Engineer: The target is a peptidyl-prolyl cis-trans isomerase from a Chloroflexota bacterium: MLFVSIVCLSVACTPTAGSPSHPARGAATPGIAIASPKVNASWASFATGADKPHRTTADGLQISDVETGSGTVARTGDLLTVRYIMWLSDARQADSSDASGSPFKFTLGTGMVIQGWEEGVPGMAVGGTRRLVIPPNLAYGDRGVANASGVYVVPPNTTLVFIVQLVSDAGAA

The starting binder is a nanobody, numbered sequentially along its chain: QVQLQESGGGLVQPGGSLRLSCAASGSIFSIPYMGWYRQPPGKQREWVATIALSGKLYYADSVKGRFAISRDNAKNTVYLQMNDLKPEDTAVYYCNAEKMVRSSWGQGTQVTVSS

Predicted structure:
């Protein structure tokens, strides 16, 4: 049982005031220090695929196929290799596979990655690229991600934008 | 990718204490969140406690004041001190490490609180 099951309505009650009432979804939080990017990846941008049709899952994940691959289609249980870039909803780049210097490997459907990937990667074909707009409840929730100094890499309640490229699919283990 | 191994579970009387350990096969120095989850018999896995790399601590309401999470980066180990144990604390306890998109889990250790 994950901890942040339905926190998105906490705002229902209040802020009343000259609040930025309804437009602010995943908006950056003023006054919170955000860690500088480690390495700026440039093979895609925050806007990559934003003009493509998307579908939205019942729990709010938006999925756009930026490029359809021609190879093996990813299924639960497959060992996948991907490249990715992660941006915060205000377009600051916060992470990438390029920052670690190597493509990212994981087994799909086994809880080894954030839920937004578990839902958004199945069905990609090798050589393909997806844009994923991941709400906080499918990523880091109201906790966010902070470094050792307490500076946020991902602030609380932040929607993320990913570009994920499926590099290879080694099949089921 | 870090591998995690829990230990310290067992059978204990109500009101008793146990300390769980989670040994990591690699450095935990750069892992933003380490934590514990538990799965009671016949129920879904639920969150228990988290310790951030910054040292910030988070607890589920059901364990606040009774459980304490800590980490020893030199030993690459996270601990869960469980005091005043109750029958409802009976579960398999899992260690967890979260680093950006990656989440790693241990195999679990059984805690049984029974008279």
């Amino acid at each position: 049982m994950l901890f942040v099951s339905i926190v998105c309505l906490s705002v229902a009650c209040t802020p009343t005031a000259g609040s930025p009432s309804h437009p602010a979804r995943g908006a950056a939080t003023p006054g919170i220090a955000i860690a500088s990017p480690k390495v700026n990846a440039s093979w895609a941008s925050f806007a990559t695929g934003a003009d493509k049709p998307h579908r939205t899952t019942a729990d709010g994940l938006q999925i756009s196929d930026v490029e359809t691959g021609s190879g093996t289609v990813a299924r639960t249980g497959d060992l996948l290799t991907v490249r990715y870039i992660m941006w915060l909803s205000d377009a600051r780049q916060a992470d990438s596979s390029d920052a670690s210097g190597s493509p990212f490997k994981f087994t799909l459907g086994t809880g080894m990655v954030i839920q937004g990937w578990e839902e958004g990667v199945p069905g990609m074909a090798v050589g393909g690229t997806r844009r994923l707009v991941i709400p906080p409840n499918l990523a880091y929730g109201d906790r966010g991600v902070a470094n050792a100094s307490g500076v946020y890499v991902v602030p609380p309640n932040t929607t993320l934008v990913f570009i994920v490229q499926l590099v290879s699919d080694a099949g089921a283990a | 990718q870090v591998q995690l191994q829990e230990s310290g579970g067992g059978l204990v009387q109500p009101g008793g204490s146990l300390r769980l350990s989670c040994a990591a096969s690699g450095s935990i120095f750069s892992i933003p969140y380490m934590g514990w989850y538990r799965q009671p018999p016949g129920k879904q896995r639920e969150w228990v406690a988290t310790i951030a790399l910054s040292g910030k601590l988070y607890y589920a309401d059901s364990v606040k004041g009774r459980f304490a999470i800590s980490r020893d980066n030199a030993k690459n180990t996270v601990y869960l001190q469980m005091n005043d144990l109750k029958p409802e604390d009976t579960a398999v306890y899992y260690c967890n490490a979260e680093k950006m998109v990656r989440s790693s889990w241990g195999q679990g250790t059984q805690v049984t609180v029974s008279s």

Analyst: All the structures and binding outcomes here are computed, not measured.

Engineer: The first candidate puts aspartate in place of Ser54 in the binder's CDR2 loop and isoleucine in place of Arg102 in CDR3. Ser54 grazes target Asn147, Ala148 and Gly150, while Arg102 rests on target Phe104 and hydrogen-bonds to the Lys105 backbone. Would the binder lose grip?

Analyst: Yes, its predicted grip loosens greatly, and no reliable bound arrangement emerges. Isoleucine cannot make arginine's side-chain hydrogen bonds, which may matter, but either edit could be responsible.

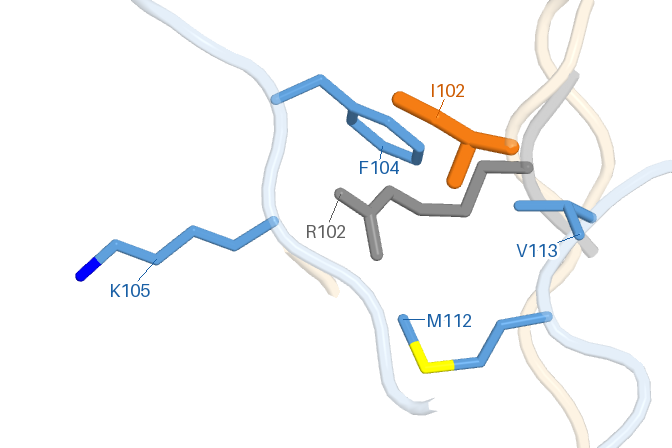
Isoleucine (orange) in place of binder Arg102 (gray), with target Phe104, Lys105, Met112 and Val113 in blue. Here and below, any dashes link polar atoms that lie close in one sampled model; only those that persist from model to model count as bonds in the text.

Engineer: From the start again, take serine in place of Arg102, plus phenylalanine in place of Leu53, a CDR2 residue lying against target Ala148. Is that enhancing, neutral or detrimental?

Analyst: Strongly detrimental to predicted affinity, with no convincing placement on the target. Serine may be too short to cover target Phe104, or phenylalanine too bulky beside Ala148.

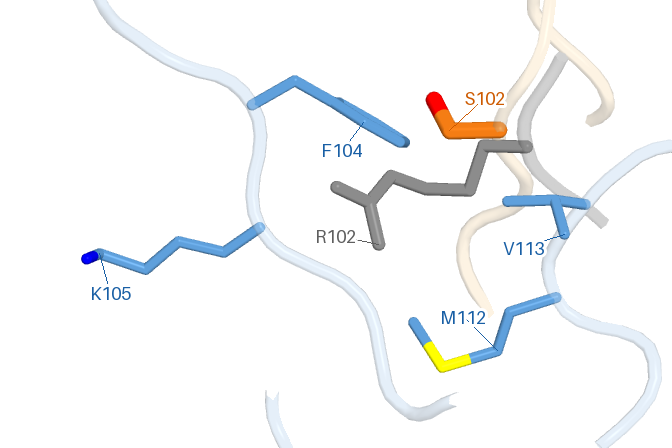
Serine in place of binder Arg102, with target Phe104, Lys105, Met112 and Val113.

Engineer: Consider tryptophan in place of Pro32 in CDR1 and arginine in place of Glu98 in CDR3. Pro32 touches target Val145, and Glu98 forms a salt bridge with target Arg143. Is this a stronger binder than the starting design?

Analyst: No, it is predicted to be far weaker, and its position is uncertain. Reversing the charge probably turns attraction to target Arg143 into repulsion, though the large tryptophan could also interfere.

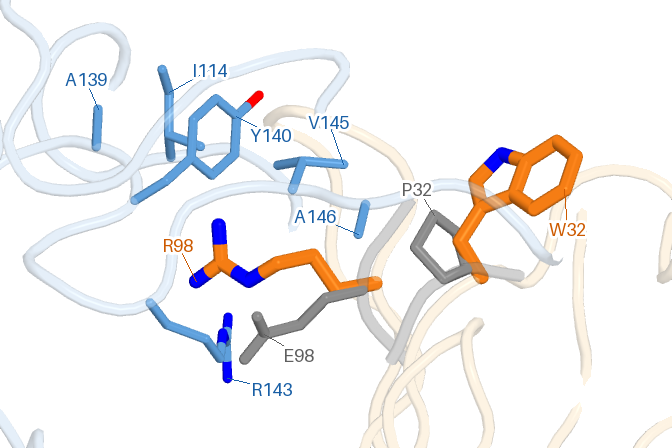
Tryptophan in place of binder Pro32 and arginine in place of Glu98, overlaid on the earlier pose, with target Tyr140, Arg143 and Val145.

Engineer: Should I prioritize leucine in place of Tyr33 with tryptophan in place of Arg102? Tyr33, in CDR1, lies along target Arg143, Gly144 and Val145 and hydrogen-bonds to the Gly144 backbone.

Analyst: No, predicted binding falls steeply, leaving no trustworthy complex to inspect. Leucine has no hydroxyl and tryptophan lacks arginine's flexible reach, so two bonds to the target backbone may be at stake.

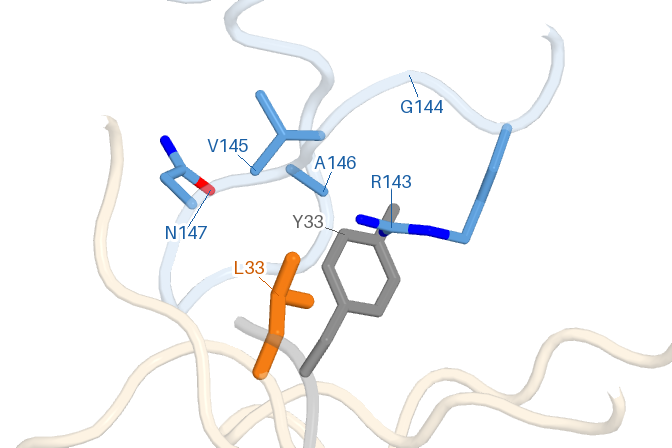
Leucine in place of binder Tyr33, with target Arg143, Gly144 and Val145.

Engineer: Next is glutamine in place of Ser103 in CDR3. The serine touches target Met112, and their backbones share a hydrogen bond. Is binding up, down or flat?

Analyst: Up, in the prediction, making this the best design so far. Gln103 keeps both interactions and also reaches target Val113, so its extra length probably covers more hydrophobic surface. Elsewhere, binder Tyr58 meets target Arg143 and binder Glu98 meets target Tyr140, while CDR1 gives up some packing.

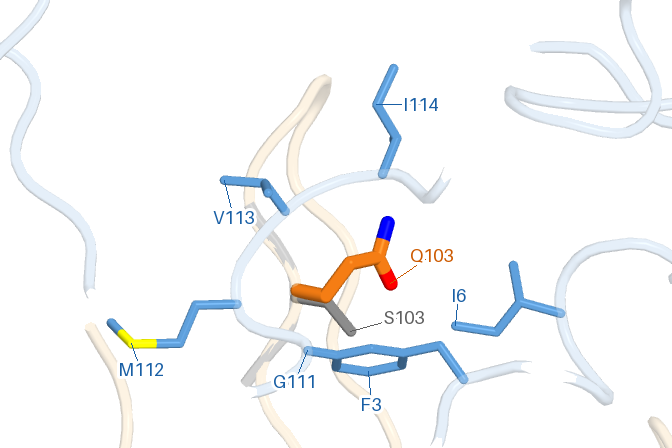
Glutamine in place of binder Ser103, with target Gly111, Met112, Val113 and Ile114.

Engineer: Keeping Gln103, try serine in place of Thr50, a CDR2 residue that only brushes target Arg143. Would the grip loosen?

Analyst: Yes, the modelled grip loosens. Ser50 still brushes that arginine, but the binder shifts. Threonine's methyl group may help support the binding face, though the contacts do not explain the loss.

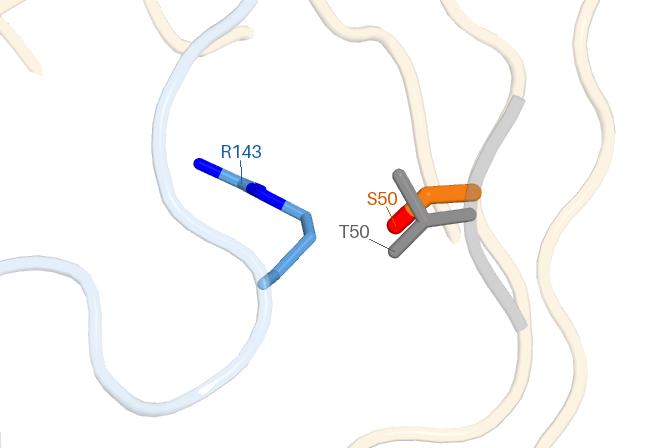
Serine in place of binder Thr50, with target Arg143.

Engineer: In CDR3, take arginine in place of Met100 and threonine in place of Val101. Met100 touches target Asp95 and Val153, while Val101 nestles among target Tyr84, Phe104, Trp117 and Phe162. Both backbones bond to target Tyr140, and Val101's also pairs with target Ile114. How would you classify the effect?

Analyst: As severely detrimental to computed affinity, with no dependable docking. Threonine brings a hydroxyl into an aromatic pocket and arginine brings a charge to a packed position. Either could be costly to bury.

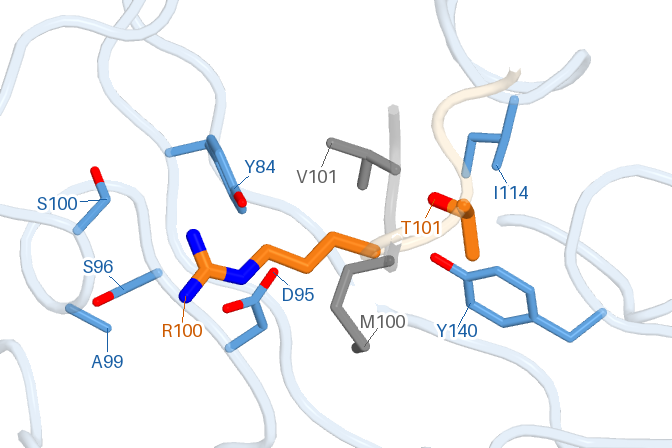
Arginine in place of binder Met100 and threonine in place of Val101, overlaid on the earlier pose, with target Tyr84, Asp95, Ile114 and Tyr140.

Engineer: What about asparagine in place of that same Val101, with leucine in place of Ser54, which now rests on target Ala148? Is it stronger than the best design so far?

Analyst: No, it is expected to be much weaker, and the bound structure is unresolved. An amide would probably shed water without finding good partners among the target's rings, although Leu54 may share the blame.

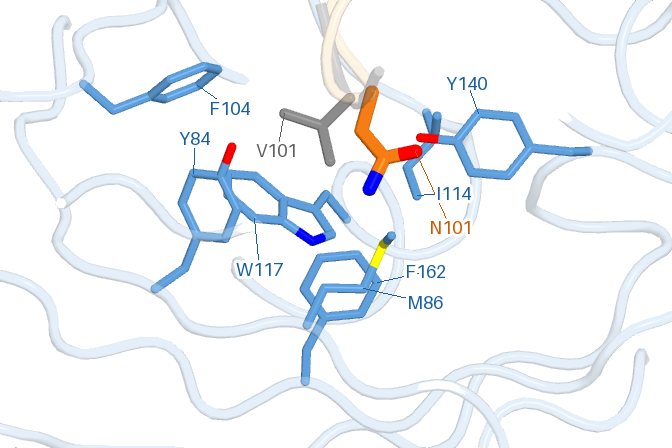
Asparagine in place of binder Val101, overlaid on the earlier pose, with target Tyr84, Phe104, Trp117 and Phe162.

Engineer: Does valine in place of Leu53, which sits against target Ala148, deserve priority?

Analyst: Not particularly, since predicted binding is about unchanged. Val53 touches the same alanine, suggesting that a shorter hydrophobic side chain suffices for this small contact. Leu53 stays.

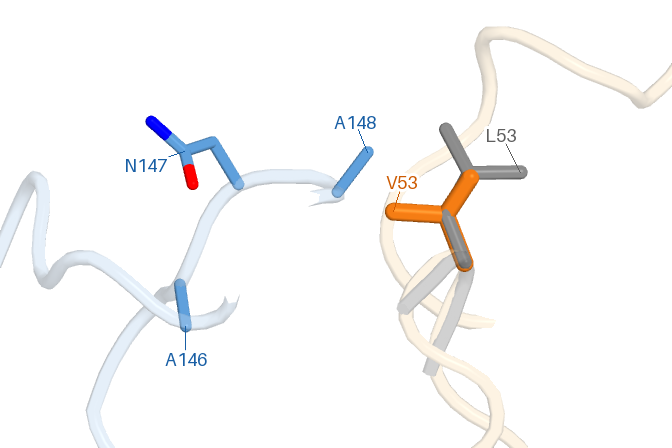
Valine in place of binder Leu53, with target Ala146, Asn147 and Ala148.

Engineer: Now phenylalanine in place of Tyr33 and asparagine in place of Ser54. Tyr33 currently touches target Arg143 and Val145 and bonds to the Ala146 backbone, while Ser54 meets target Ala148. Up, down or flat?

Analyst: Far down, as modelled. Phe33 still lies along the target but loses the hydrogen bond, and Asn54 makes only glancing contact. The binder shifts, and its Glu98 leaves target Tyr140. The missing hydroxyl may matter, but the two edits are not separated.

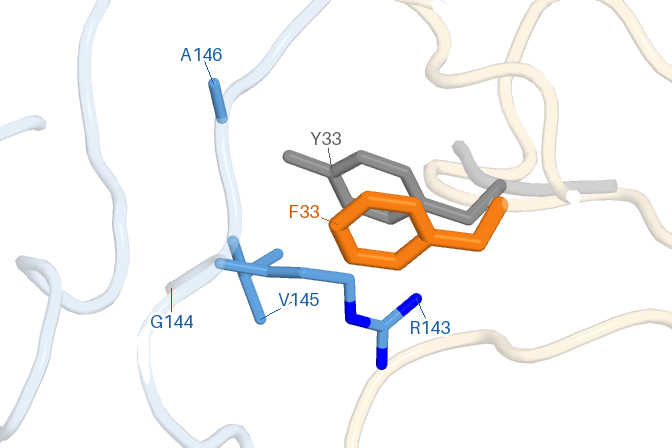
Phenylalanine in place of binder Tyr33, with target Arg143, Gly144, Val145 and Ala146.

Engineer: This candidate has isoleucine in place of both Met100, beside target Asp95 and Val153, and Val101, in the aromatic pocket. Would it lose grip?

Analyst: Yes, its predicted grip is far looser. Yet Ile100 adds target Met86 and Val145, and Ile101 adds target Val113. The binder moves, and target Tyr140 loses both its bond to the binder's backbone at 101 and its contact with Glu98. Neighboring side chains that branch near the backbone may strain the loop despite the extra packing.

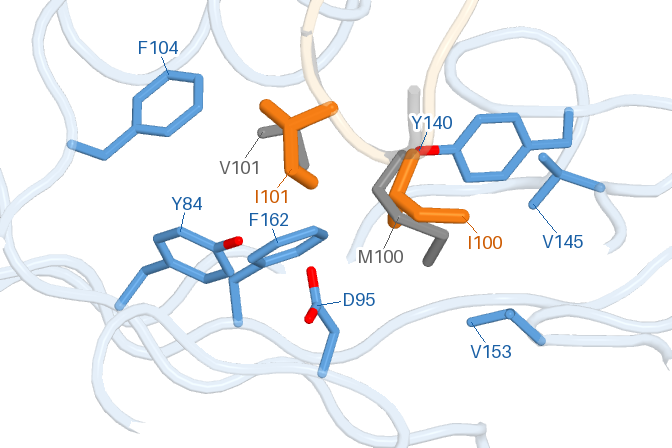
Isoleucine in place of binder Met100 and Val101, with target Tyr84, Asp95, Phe104 and Tyr140.

Engineer: Take leucine in place of Tyr33, the partner of target Arg143, Val145 and Ala146, and alanine in place of Leu53, next to target Ala148. Enhancing, neutral or detrimental?

Analyst: Very detrimental to predicted affinity. Ala53 still reaches target Ala148, but Leu33 keeps only target Val145, and the binder repositions. Losing the hydrogen bond and the arginine contact is a plausible cause, though shrinking position 53 could contribute.

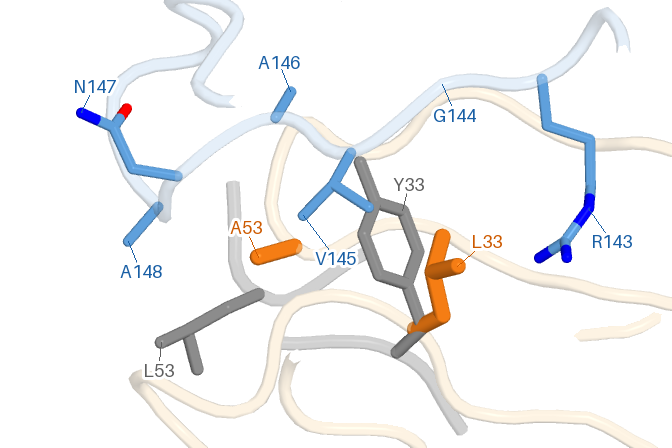
Leucine in place of binder Tyr33 and alanine in place of Leu53, with target Arg143, Val145, Ala146 and Ala148.

Engineer: Suppose isoleucine goes in place of both Pro32 and Glu98. Pro32 now just skims target Ala146, while Glu98 touches target Tyr140 and pairs with Arg143. Is that a stronger binder?

Analyst: No, it is computed to be far weaker, with no credible binding geometry. Isoleucine cannot form the salt bridge, which seems the likeliest problem, but removing proline may also alter CDR1's shape.

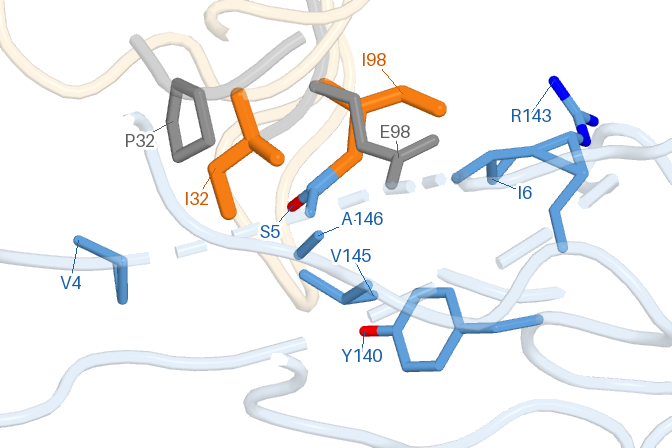
Isoleucine in place of binder Pro32 and Glu98, with target Tyr140, Arg143, Val145 and Ala146.

Engineer: Should I prioritize aspartate in place of Tyr33 alone, where the tyrosine meets target Arg143 and Val145 and bonds to Ala146?

Analyst: No, expected binding falls. Asp33 scarcely reaches target Arg143 and loses the other contacts, although binder Gln103 picks up target Ile114. Aspartate is short and cannot donate a hydrogen bond to a backbone carbonyl, and its charge apparently does not compensate.

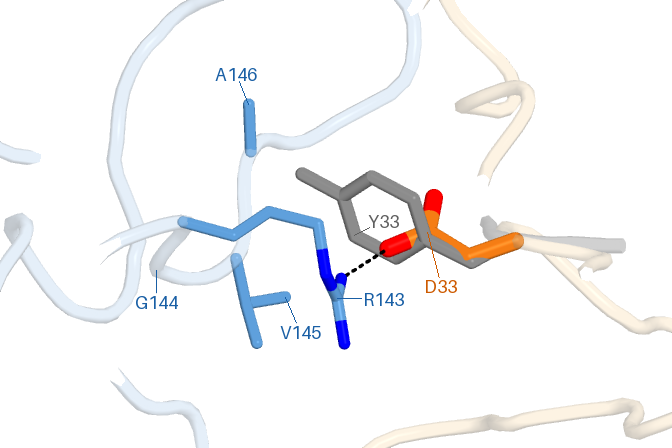
Aspartate in place of binder Tyr33, with target Arg143, Gly144, Val145 and Ala146.

Engineer: Then consider glutamine in place of that Tyr33, with isoleucine in place of Val101 in the aromatic pocket. Does binding go up, go down or stay flat?

Analyst: Predicted binding goes up, and both edits join the best design so far. Gln33 bonds to the target's Gly144 backbone. Ile101 adds target Val113 while keeping the pocket contacts and both backbone bonds. In the binder's framework, Tyr37 now bonds to target Arg143 and Trp47 lies against target Asp142 and Arg143, though binder Glu98 leaves target Tyr140.

Glutamine may preserve tyrosine's donor role while isoleucine fills the pocket better, but neither earns sole credit. The earlier double isoleucine therefore probably suffers from Ile100 or from the pairing.

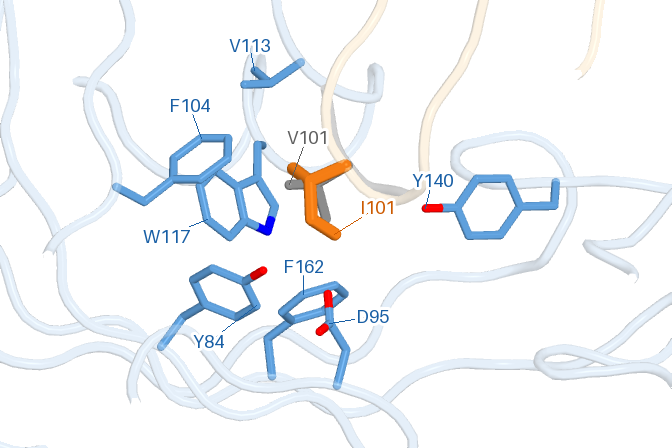
Isoleucine in place of binder Val101, with target Tyr84, Phe104, Val113, Trp117 and Phe162.

Engineer: On that design, put glutamine in place of Ser54 and phenylalanine in place of Gln103. Ser54 grazes target Asn147, Ala148 and Gly150, while Gln103 lies across target Met112, Val113 and Ile114. Would the grip loosen?

Analyst: Yes, greatly, according to the prediction. Gln54 bonds to the target's Ala148 backbone and touches Ala148 and Ser149. Phe103 keeps the backbone bond to target Met112 but trades packing on Met112 and Val113 for Tyr140. Binder Trp47, Tyr58 and Met100 also lose interactions, so either larger side chain may disturb the wider fit.

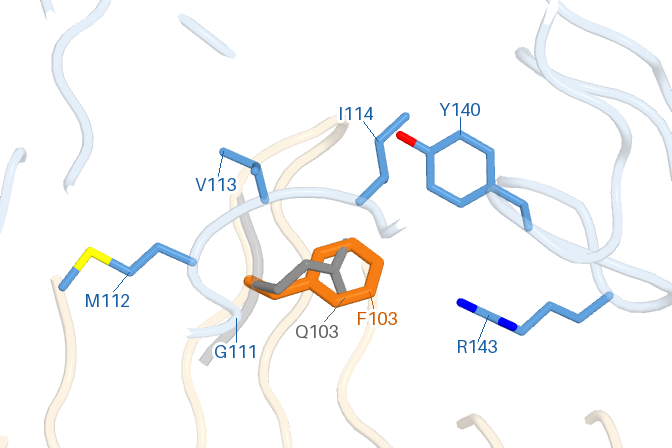
Phenylalanine in place of binder Gln103, with target Met112, Val113, Ile114 and Tyr140.

Engineer: How would you classify arginine in place of Glu98 by itself, at the salt bridge with target Arg143?

Analyst: As highly detrimental to modelled affinity, with no well-defined complex. Here the loss belongs to a single edit, probably because it removes the salt bridge and sets two positive charges side by side.

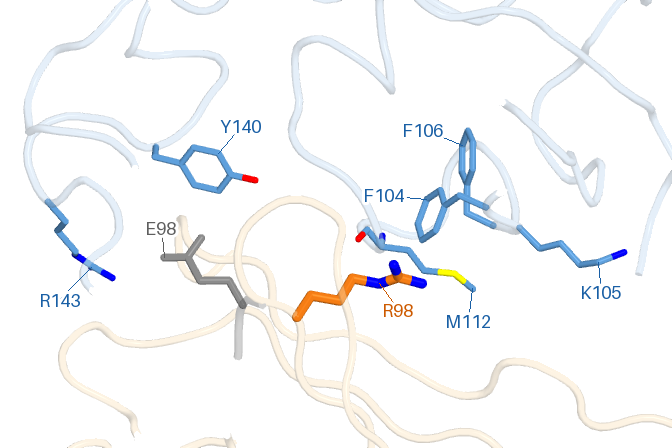
Arginine in place of binder Glu98, with target Phe104, Met112, Tyr140 and Arg143.

Engineer: Take aspartate in place of Pro32, which now has no steady contact, and histidine in place of Tyr58 in CDR2. Tyr58 touches target Arg143 and Tyr152 and hydrogen-bonds to the latter. Is this stronger than the best design so far?

Analyst: Yes, it is predicted to be stronger, and both edits stay. His58 rests on target Arg143 and bonds to its backbone, while Asp32 only brushes target Val145. Binder Lys56 settles against target Ala146, Gly150 and Tyr152, though binder Leu53, Met100 and Ile101 shed some packing. The smaller ring may fit this loop better, but the edits' contributions cannot be separated.

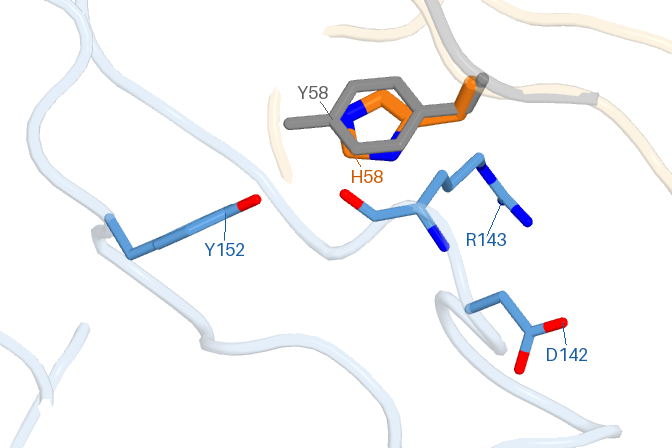
Histidine in place of binder Tyr58, with target Asp142, Arg143 and Tyr152.

Engineer: Which design is best overall?

Analyst: The one carrying Asp32, Gln33, His58, Ile101 and Gln103, which has a confidently modelled interface and is predicted to bind far better than the start: QVQLQESGGGLVQPGGSLRLSCAASGSIFSIDQMGWYRQPPGKQREWVATIALSGKLHYADSVKGRFAISRDNAKNTVYLQMNDLKPEDTAVYYCNAEKMIRQSWGQGTQVTVSS

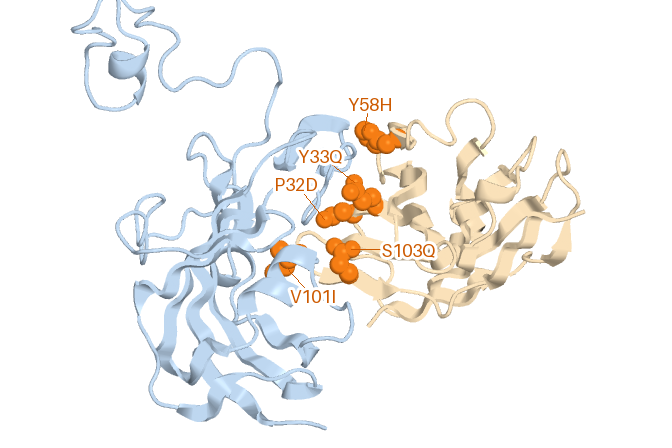
The whole final complex, with the target pale blue, the binder pale orange and side chains that differ from the start as orange spheres.

Engineer: What does this target want from a binder?

Analyst: The predictions favor a hydrophobic side chain at binder position 101, isoleucine in the best design, seated among target Tyr84, Phe104, Trp117 and Phe162 with its backbone bonded to target Ile114 and Tyr140. Around it, they favor keeping flexible Met100, keeping Arg102 against target Phe104, and using glutamine at 103 to span target Met112 to Ile114.

They also favor surrounding target Arg143, with the binder's Glu98 supplying negative charge, Tyr37 and His58 hydrogen bonds, and Trp47 and Thr50 packing. Binder position 33 appears to prefer a donor that reaches the target backbone, while 53 accepts leucine or valine.

They disfavor arginine at 98, aspartate at 33 and serine at 50. Polar residues at 101 and replacements at 54, 100 or 102 also look unfavorable, as does phenylalanine at 103, though that evidence comes only from paired edits.